The starting design was a 117-residue nanobody set against a glycoside hydrolase family 104 protein from Myxococcota. Every structure and binding call here came from prediction; nothing was measured.

Target: MNRFFLFAIATIAAATGCAGASDAPPDEPIDETSSAATGPTCSATRASGAVNRYQKALHDSIAYAEGTEGRGKDGYNIGFAYKTFSSCGRHPNVNTCSGRLCSTAAGRYQFLKRTWDSTARGIGASTFEPENQEKGAAYLISRVRRVSVPTNRAMTASEFSNAMSKLSYEWASLPPGRYGQPVRTHSQMRTDYCRNVGGC

Starting nanobody: EVQLVESGGGLVQPGGSLRLSCVGSGRLTGATSTGWYRQAPGQEPEFLARISKSGSTNYADSVKGRFTISRDLAKSTVYLQMDYLKPEDTAVYYCNAAWFGGDISAWGQGTQVTVSS

Modelled complex:
Amino acid sequence: MNRFFLFAIATIAAATGCAGASDAPPDEPIDETSSAATGPTCSATRASGAVNRYQKALHDSIAYAEGTEGRGKDGYNIGFAYKTFSSCGRHPNVNTCSGRLCSTAAGRYQFLKRTWDSTARGIGASTFEPENQEKGAAYLISRVRRVSVPTNRAMTASEFSNAMSKLSYEWASLPPGRYGQPVRTHSQMRTDYCRNVGGC
Amino acid sequence: EVQLVESGGGLVQPGGSLRLSCVGSGRLTGATSTGWYRQAPGQEPEFLARISKSGSTNYADSVKGRFTISRDLAKSTVYLQMDYLKPEDTAVYYCNAAWFGGDISAWGQGTQVTVSS
Repeated sequence: MNRFFLFAIATIAAATGCAGASDAPPDEPIDETSSAATGPTCSATRASGAVNRYQKALHDSIAYAEGTEGRGKDGYNIGFAYKTFSSCGRHPNVNTCSGRLCSTAAGRYQFLKRTWDSTARGIGASTFEPENQEKGAAYLISRVRRVSVPTNRAMTASEFSNAMSKLSYEWASLPPGRYGQPVRTHSQMRTDYCRNVGGC
Repeated sequence: EVQLVESGGGLVQPGGSLRLSCVGSGRLTGATSTGWYRQAPGQEPEFLARISKSGSTNYADSVKGRFTISRDLAKSTVYLQMDYLKPEDTAVYYCNAAWFGGDISAWGQGTQVTVSS
């Protein structure tokens, strides 16, 4: 049972405002065609200079854990349950169900809609293109989860273990697992990271 | 691993009452809301009632005054008390829980309610 049902839980990304949460259930899934004509088509290629190679190695390991790495446009066009979307002009905001669990998670790092909205504000993003998804992941790692990623070397084993613990609040697939979803083991994550970073 | 399990359905005469229960085997703690829907054969799902994290309730007009949602947080359970039942209340009743304004939600398997003389 190594197939992950992925969802990112951004427990803190909700706005700090006191706007009353709707007591009504979520609306029906957004019609995917409503946004397809208004922005750039998704790409597998991240824009140059979005993150340095040490940051990239960590991001790639998160995509590995979320199961989006190598799917569709290298995860950038992947919604919940591996459904695809075509426009990266905005977060698709499609509520997709796998069995009895439903989620708006989208992109290489499975951003929930509310998480993306607050993240996009924090990084000044106007689209959901690969470059902005990369900036968004970096923002969640450093600013929201307070993980420092070295800019000139690989993380040590203890730094990486601490990062997994903190980031597991953001991504359900990371060890030790906070949300009762399938998770990668610490060993699987470390092996993948060390491959991505060129050796540990 | 949130799983929602409904119970309390069955056969009842018109004018009768039933109380449905929805038990969360994971956490209902932290849910933005928990609520009830129903679906009759060949029809769209219908929202019935929802209770928010703060305890605020919301009802569909079709059931106001007859149905009451409540909860027991210690038991991770949400209830739907259904009074003055009519044949048109016949449906499968589903529990739903939502987090993060609905960005994540979960459904139970459903329980059959049949109102027939």

With each chain numbered sequentially, binder Asp103 and Ser105 in CDR3 and framework Trp107 paired backbone to backbone with target Thr104, Cys102 and Arg100. Binder Phe100 and Ile104 leaned on target Leu112, while binder Tyr37, Phe47 and Arg50 gathered around Pro25 in a target loop.

## Mutant 1: Ser52, Gly101, Asp103

The binder first received p.Ser52Leu, p.Gly101Asn and p.Asp103Glu. Ser52 had rested on target Asp23, Gly101 had grazed target Arg114, and Asp103 had hydrogen-bonded to target Thr104 and Arg114. Predicted binding was greatly reduced. No reliable pose emerged, so the cause remained unclear.

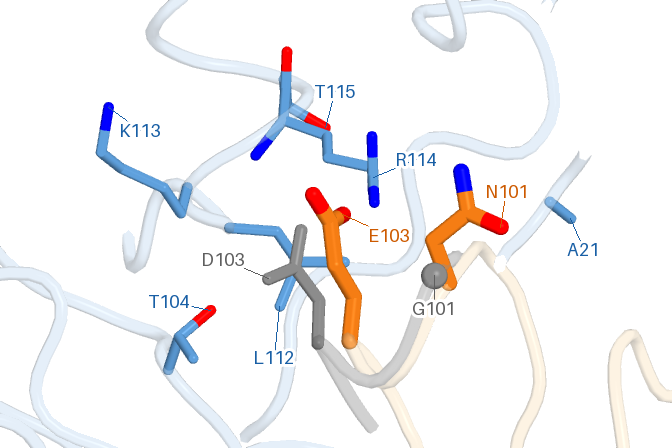
Mutations p.Asp103Glu and p.Gly101Asn overlaid on the earlier pose near target Thr104 and Arg114, with old side chains gray, new ones orange and target residues blue. Here and below, any dashes link polar atoms that lie close in one sampled model; some don't hold up in repeat predictions, and the text doesn't count them.

## Mutant 2: Gly102

In CDR3, p.Gly102Phe replaced a glycine that brushed target Pro26 and Asn95. Predicted binding was essentially unchanged, and the starting design remained the incumbent. The pose shifted and phenylalanine only skimmed Asn95, apparently finding no pocket to fill.

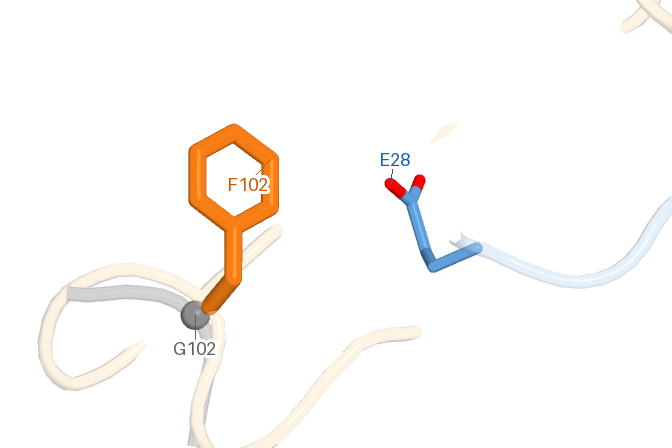
Mutation p.Gly102Phe in the new pose, with target Glu28.

## Mutant 3: Ala98

The CDR3 alanine changed by p.Ala98Arg had lightly touched target Pro26. Predicted affinity was higher, and this mutant became the incumbent. In a shifted pose, Arg98 formed a salt bridge with target Glu28. A long, positive side chain probably suited this acidic loop well enough to offset lost contacts at binder Arg50 and Ile104.

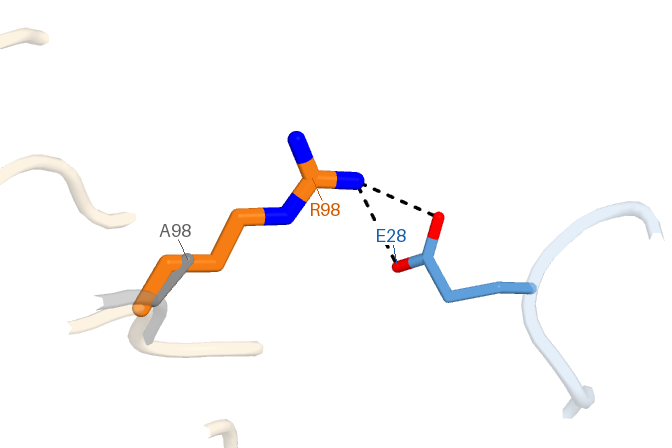
Mutation p.Ala98Arg in the new pose, with target Glu28.

## Mutant 4: Leu28

Next, p.Leu28Met altered a CDR1 residue with no steady target contact. The calculation favored it, and it was carried forward. Methionine found no steady partner either, but binder Arg50 gained a salt bridge to target Asp23, and binder Tyr37 and Trp107 settled against target Ala19. The effect seemed indirect, and local contacts did not explain it.

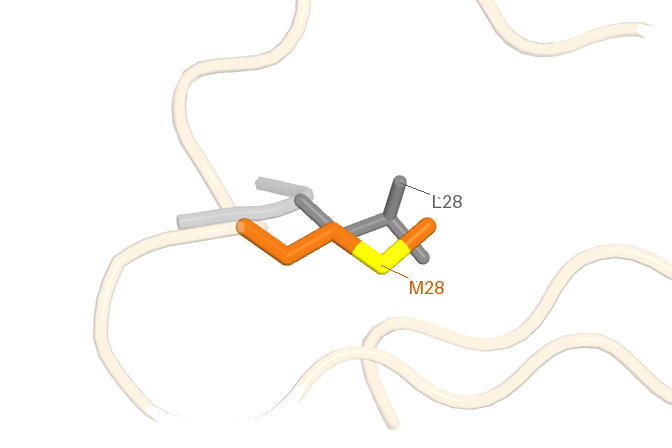
Mutation p.Leu28Met in the new pose, with no target residue near enough to draw.

## Mutant 5: Gly101

With p.Gly101Asp, an acid replaced the CDR3 glycine that skimmed target Pro29, Ile30 and Arg114. Predicted affinity was lower. Asp101 formed a salt bridge with Arg114, but the binder moved, losing hydrogen bonds from its Ser33 to target Glu28 and its Tyr37 to target Asp23. The new charge pair apparently did not repay those losses.

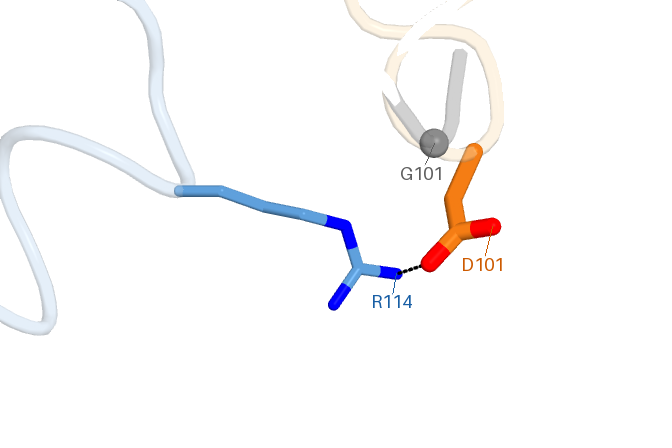
Mutation p.Gly101Asp in the new pose, with target Arg114.

## Mutant 6: Thr57, Gly101, Ser105

This mutant combined p.Thr57Val, p.Gly101Tyr and p.Ser105Tyr. Thr57 in CDR2 had grazed target Pro25 and Pro26, Gly101 had lain by target Arg114, and Ser105 had paired with target Cys102. The calculation strongly disfavored it. Tyr101 met Arg114, and Tyr105 kept the backbone pairing while reaching target Asn95, but Val57 had no steady contact. Binder Ser33 and Tyr37 lost their hydrogen bonds, perhaps because added bulk displaced the nanobody.

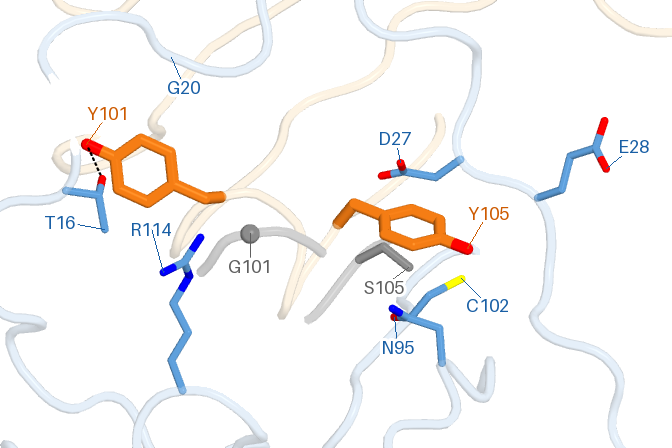
Mutations p.Ser105Tyr and p.Gly101Tyr, with target Asn95, Cys102 and Arg114.

## Mutant 7: Arg50

In CDR2, p.Arg50His exchanged the arginine that bridged to target Asp23 and lay against target Pro25. Predicted binding fell sharply. His50 sat against target Pro26 in an altered pose. Shorter and mostly neutral, histidine probably could not supply the charge this loop favored.

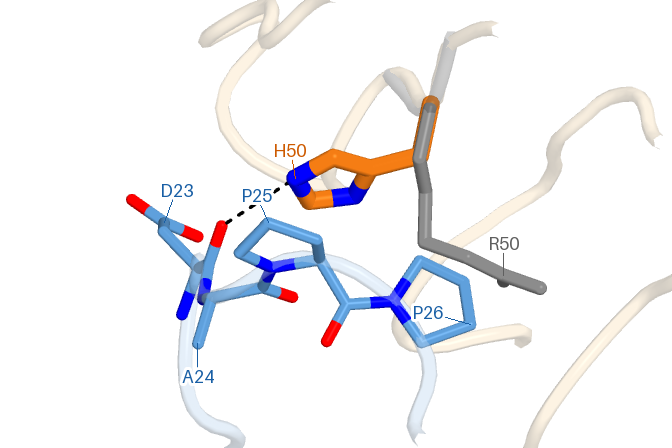
Mutation p.Arg50His in the new pose, with target Asp23, Pro25 and Pro26.

## Mutant 8: Arg98, Phe100, Ser105

CDR3 took p.Arg98His, p.Phe100Ile and p.Ser105Thr together. In the incumbent, Arg98 bridged to target Asp23 and Glu28, Phe100 touched target Leu112, and Ser105 paired with target Cys102. Predicted affinity was far lower, and the binder could not be placed with confidence. Losing the arginine's charge was a plausible cause, though it was not tested alone.

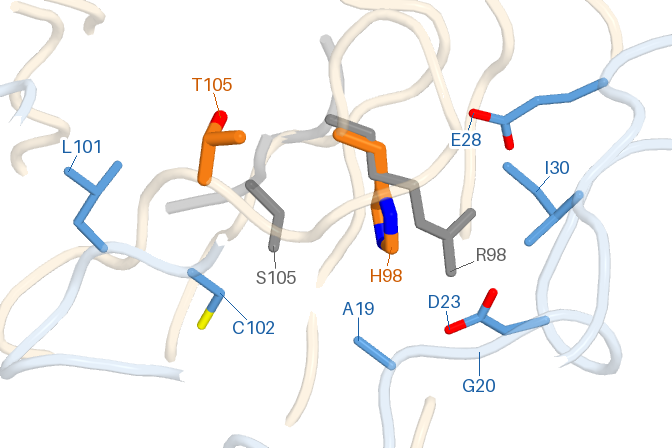
Mutations p.Arg98His and p.Ser105Thr overlaid on the earlier pose, with target Asp23, Glu28 and Cys102.

## Mutant 9: Asn96

At the base of CDR3, p.Asn96Thr changed a residue in glancing contact with target Ala19. Predicted binding was much reduced. Thr96 met target Pro25, and binder Tyr37 left target Ala19 and Asp23 for Pro25 and Pro26. The asparagine may have helped set how the loop lay across the framework.

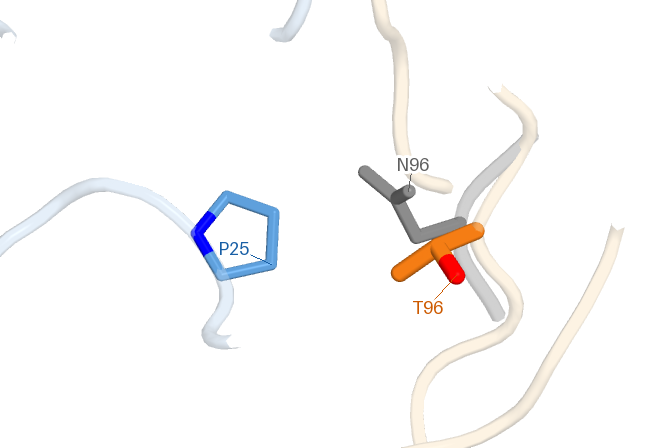
Mutation p.Asn96Thr in the new pose, with target Pro25.

## Mutant 10: Ser33, Arg98, Gly101

Here p.Ser33Tyr joined p.Arg98Glu and p.Gly101Glu. Ser33 and Arg98 had both held target Glu28, while Gly101 had brushed target Arg114. The combination was heavily disfavored by the calculation. Glu101 bridged to Arg114, but Tyr33 and Glu98 had no steady partners. Repulsion between Glu98 and the acidic loop may have contributed, although the mutations could not be separated.

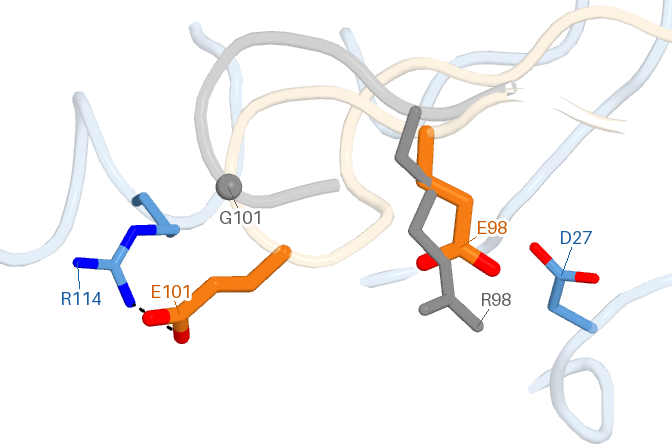
Mutations p.Arg98Glu and p.Gly101Glu in the new pose, with target Asp27 and Arg114.

## Mutant 11: Ser56

The CDR2 serine replaced in p.Ser56Gln had rested against target Asp27. Predicted affinity dropped. Glutamine only grazed target Pro25 and Pro26, and binder Arg50 lost its salt bridge to target Asp23. The longer side chain may have nudged CDR2 out of position.

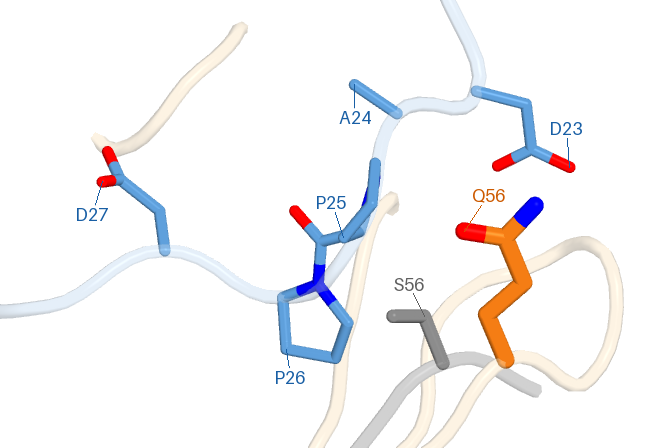
Mutation p.Ser56Gln, with target Pro25, Pro26 and Asp27.

## Mutant 12: Thr32

In CDR1, p.Thr32Ile swapped a threonine that just reached target Glu28. The calculation disfavored the change. Isoleucine made no lasting contact, the pose moved, and neighboring Ser33 lost its hydrogen bond to Glu28. A polar residue seemed better suited beside this carboxylate.

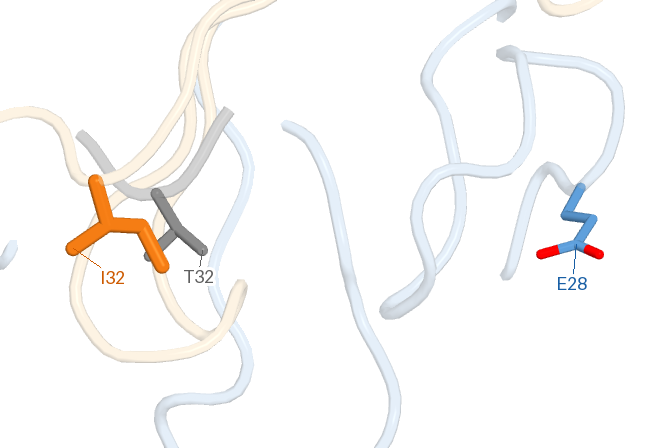
Mutation p.Thr32Ile, with target Glu28.

## Mutant 13: Asn96

With p.Asn96Met, the run returned to the asparagine that grazed target Ala19. Predicted affinity was much lower. Methionine had no stable partner, and the shifted binder lost its Ser33 and Tyr37 hydrogen bonds. Both a short, branched replacement and a long, flexible one had now fared poorly, suggesting a structural role for asparagine that its target contacts did not reveal.

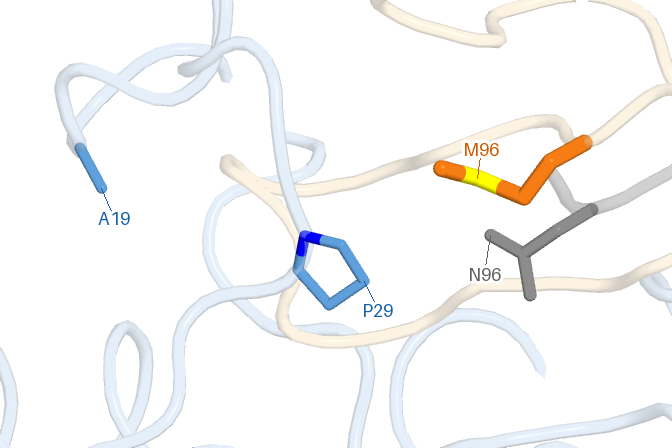
Mutation p.Asn96Met, with target Ala19 and Pro29.

## Mutant 14: Asn58, Arg98, Gly101

This mutant carried p.Asn58Gln, p.Arg98Tyr and p.Gly101Ser. Asn58 in CDR2 had hydrogen-bonded to the target backbone from Ser22 to Ala24, Arg98 had bridged target Asp23 and Glu28, and Gly101 had skimmed target Arg114. Predicted binding declined steeply, leaving no trustworthy pose. Lost charge or altered amide reach could have mattered, but no mutation could be singled out.

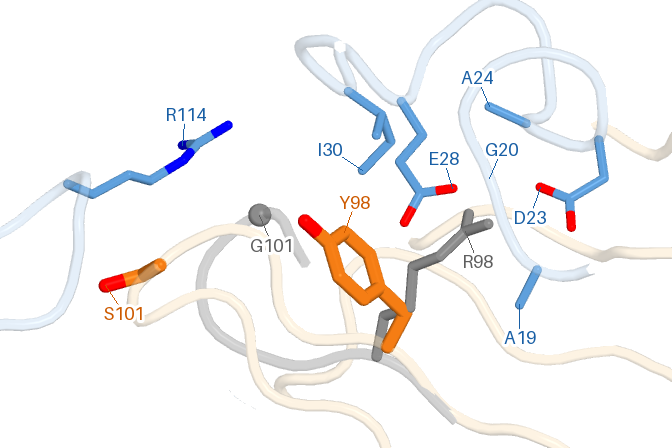
Mutations p.Arg98Tyr and p.Gly101Ser overlaid on the earlier pose, with target Asp23, Glu28 and Arg114.

## Mutant 15: Arg27, Ser33, Ile104

Next came p.Arg27Trp, p.Ser33Lys and p.Ile104Trp. Arg27 had contacted target Arg178 and Tyr179, Ser33 had bonded to target Glu28, and Ile104 had leaned on target Leu112. The calculation strongly disfavored the set. Trp27 retained both partners, Trp104 moved to target Ile9 and Leu101, and Lys33 found no steady contact. Positive charge near the acidic loop was apparently not enough without the right geometry.

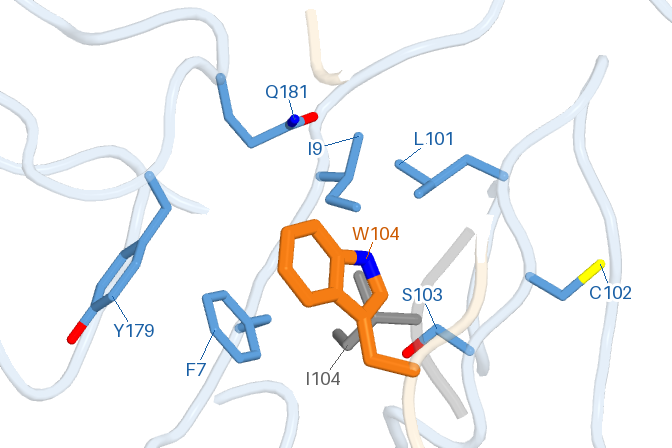
Mutation p.Ile104Trp, with target Ile9 and Leu101.

## Mutant 16: Ser33

On its own, p.Ser33Tyr replaced the CDR1 serine that hydrogen-bonded to target Glu28. Predicted binding was greatly reduced. Tyr33 lay against target Asp23, which lost its hydrogen bond from binder Tyr37 as the pose shifted. The site seemed to need a small side chain, consistent with the earlier combinations containing tyrosine or lysine.

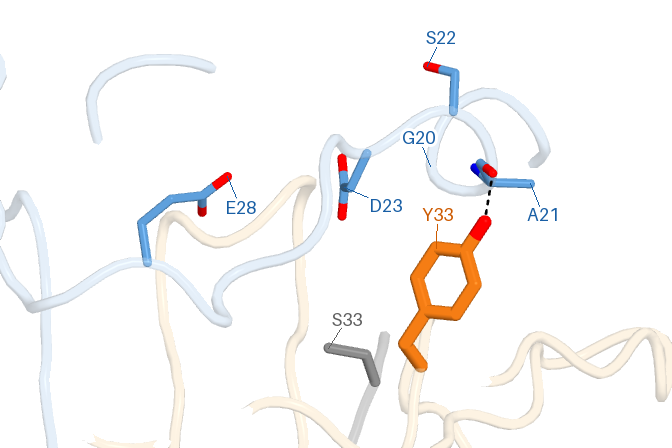
Mutation p.Ser33Tyr, with target Asp23 and Glu28.

## Mutant 17: Arg27, Thr32, Ser56

This mutant brought together p.Arg27Pro, p.Thr32Asn and p.Ser56Gly. Arg27 had bonded to the backbone of target Arg178, Thr32 had brushed target Glu28, and Ser56 had touched target Asp27. Predicted binding improved, and all three were kept. Pro27 lay against target Tyr179 and Gly180, Asn32 still grazed Glu28, and the Gly56 backbone hydrogen-bonded to Asp27, although binder Ser54 lost its own bond there. Glycine's flexibility or proline's packing may have helped, but neither was isolated.

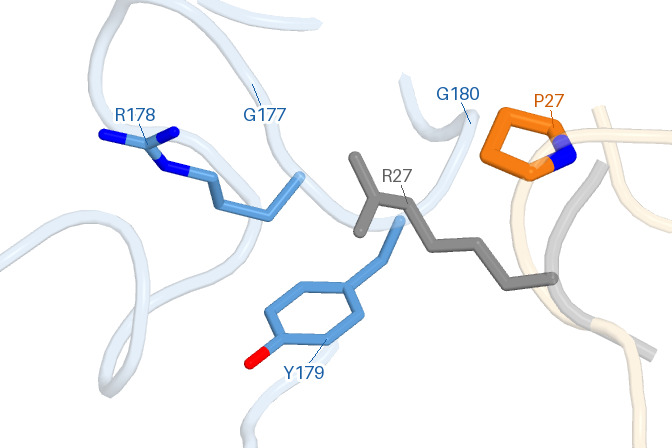
Mutation p.Arg27Pro, with target Arg178, Tyr179 and Gly180.

## The final design

Mutant 17 was the best overall, with predicted affinity far higher than at the start. It carried p.Arg27Pro, p.Leu28Met, p.Thr32Asn, p.Ser56Gly and p.Ala98Arg. In its confidently modelled interface, binder Met28 also reached target Tyr179.

Final nanobody: EVQLVESGGGLVQPGGSLRLSCVGSGPMTGANSTGWYRQAPGQEPEFLARISKSGGTNYADSVKGRFTISRDLAKSTVYLQMDYLKPEDTAVYYCNARWFGGDISAWGQGTQVTVSS

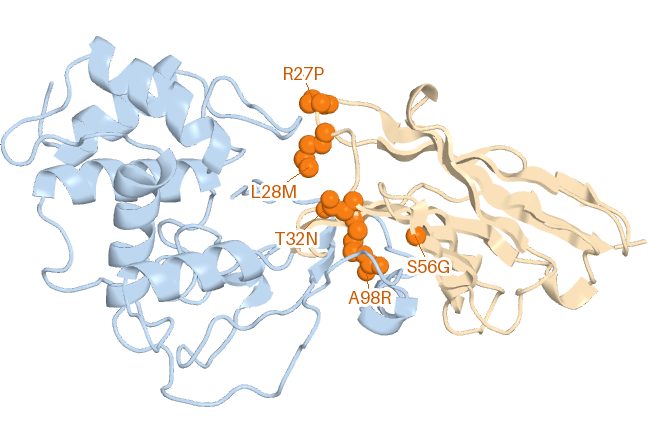
The final complex, with the target pale blue, the binder pale orange and side chains differing from the start as orange spheres.

The predictions favored a binder that met the target's acidic loop, Asp23 to Glu28, with arginines at positions 50 and 98. Around them, they favored well-placed hydrogen-bonding groups at binder Ser33, Tyr37 and Asn58, a polar residue at 32, a small one at 56, asparagine at 96 and glycine at 101. Binder Asp103, Ser105 and Trp107 supplied a second anchor through backbone pairing with the target stretch from Arg100 to Thr104, supported by nonpolar packing from binder Ile104, Pro27 and Met28.

The changes to avoid, by these predictions, were removing either arginine's charge, adding bulk at 33 or 56, and replacing Asn96 or Gly101. Even a new salt bridge to target Arg114 was disfavored when it came with a looser hold on the acidic loop.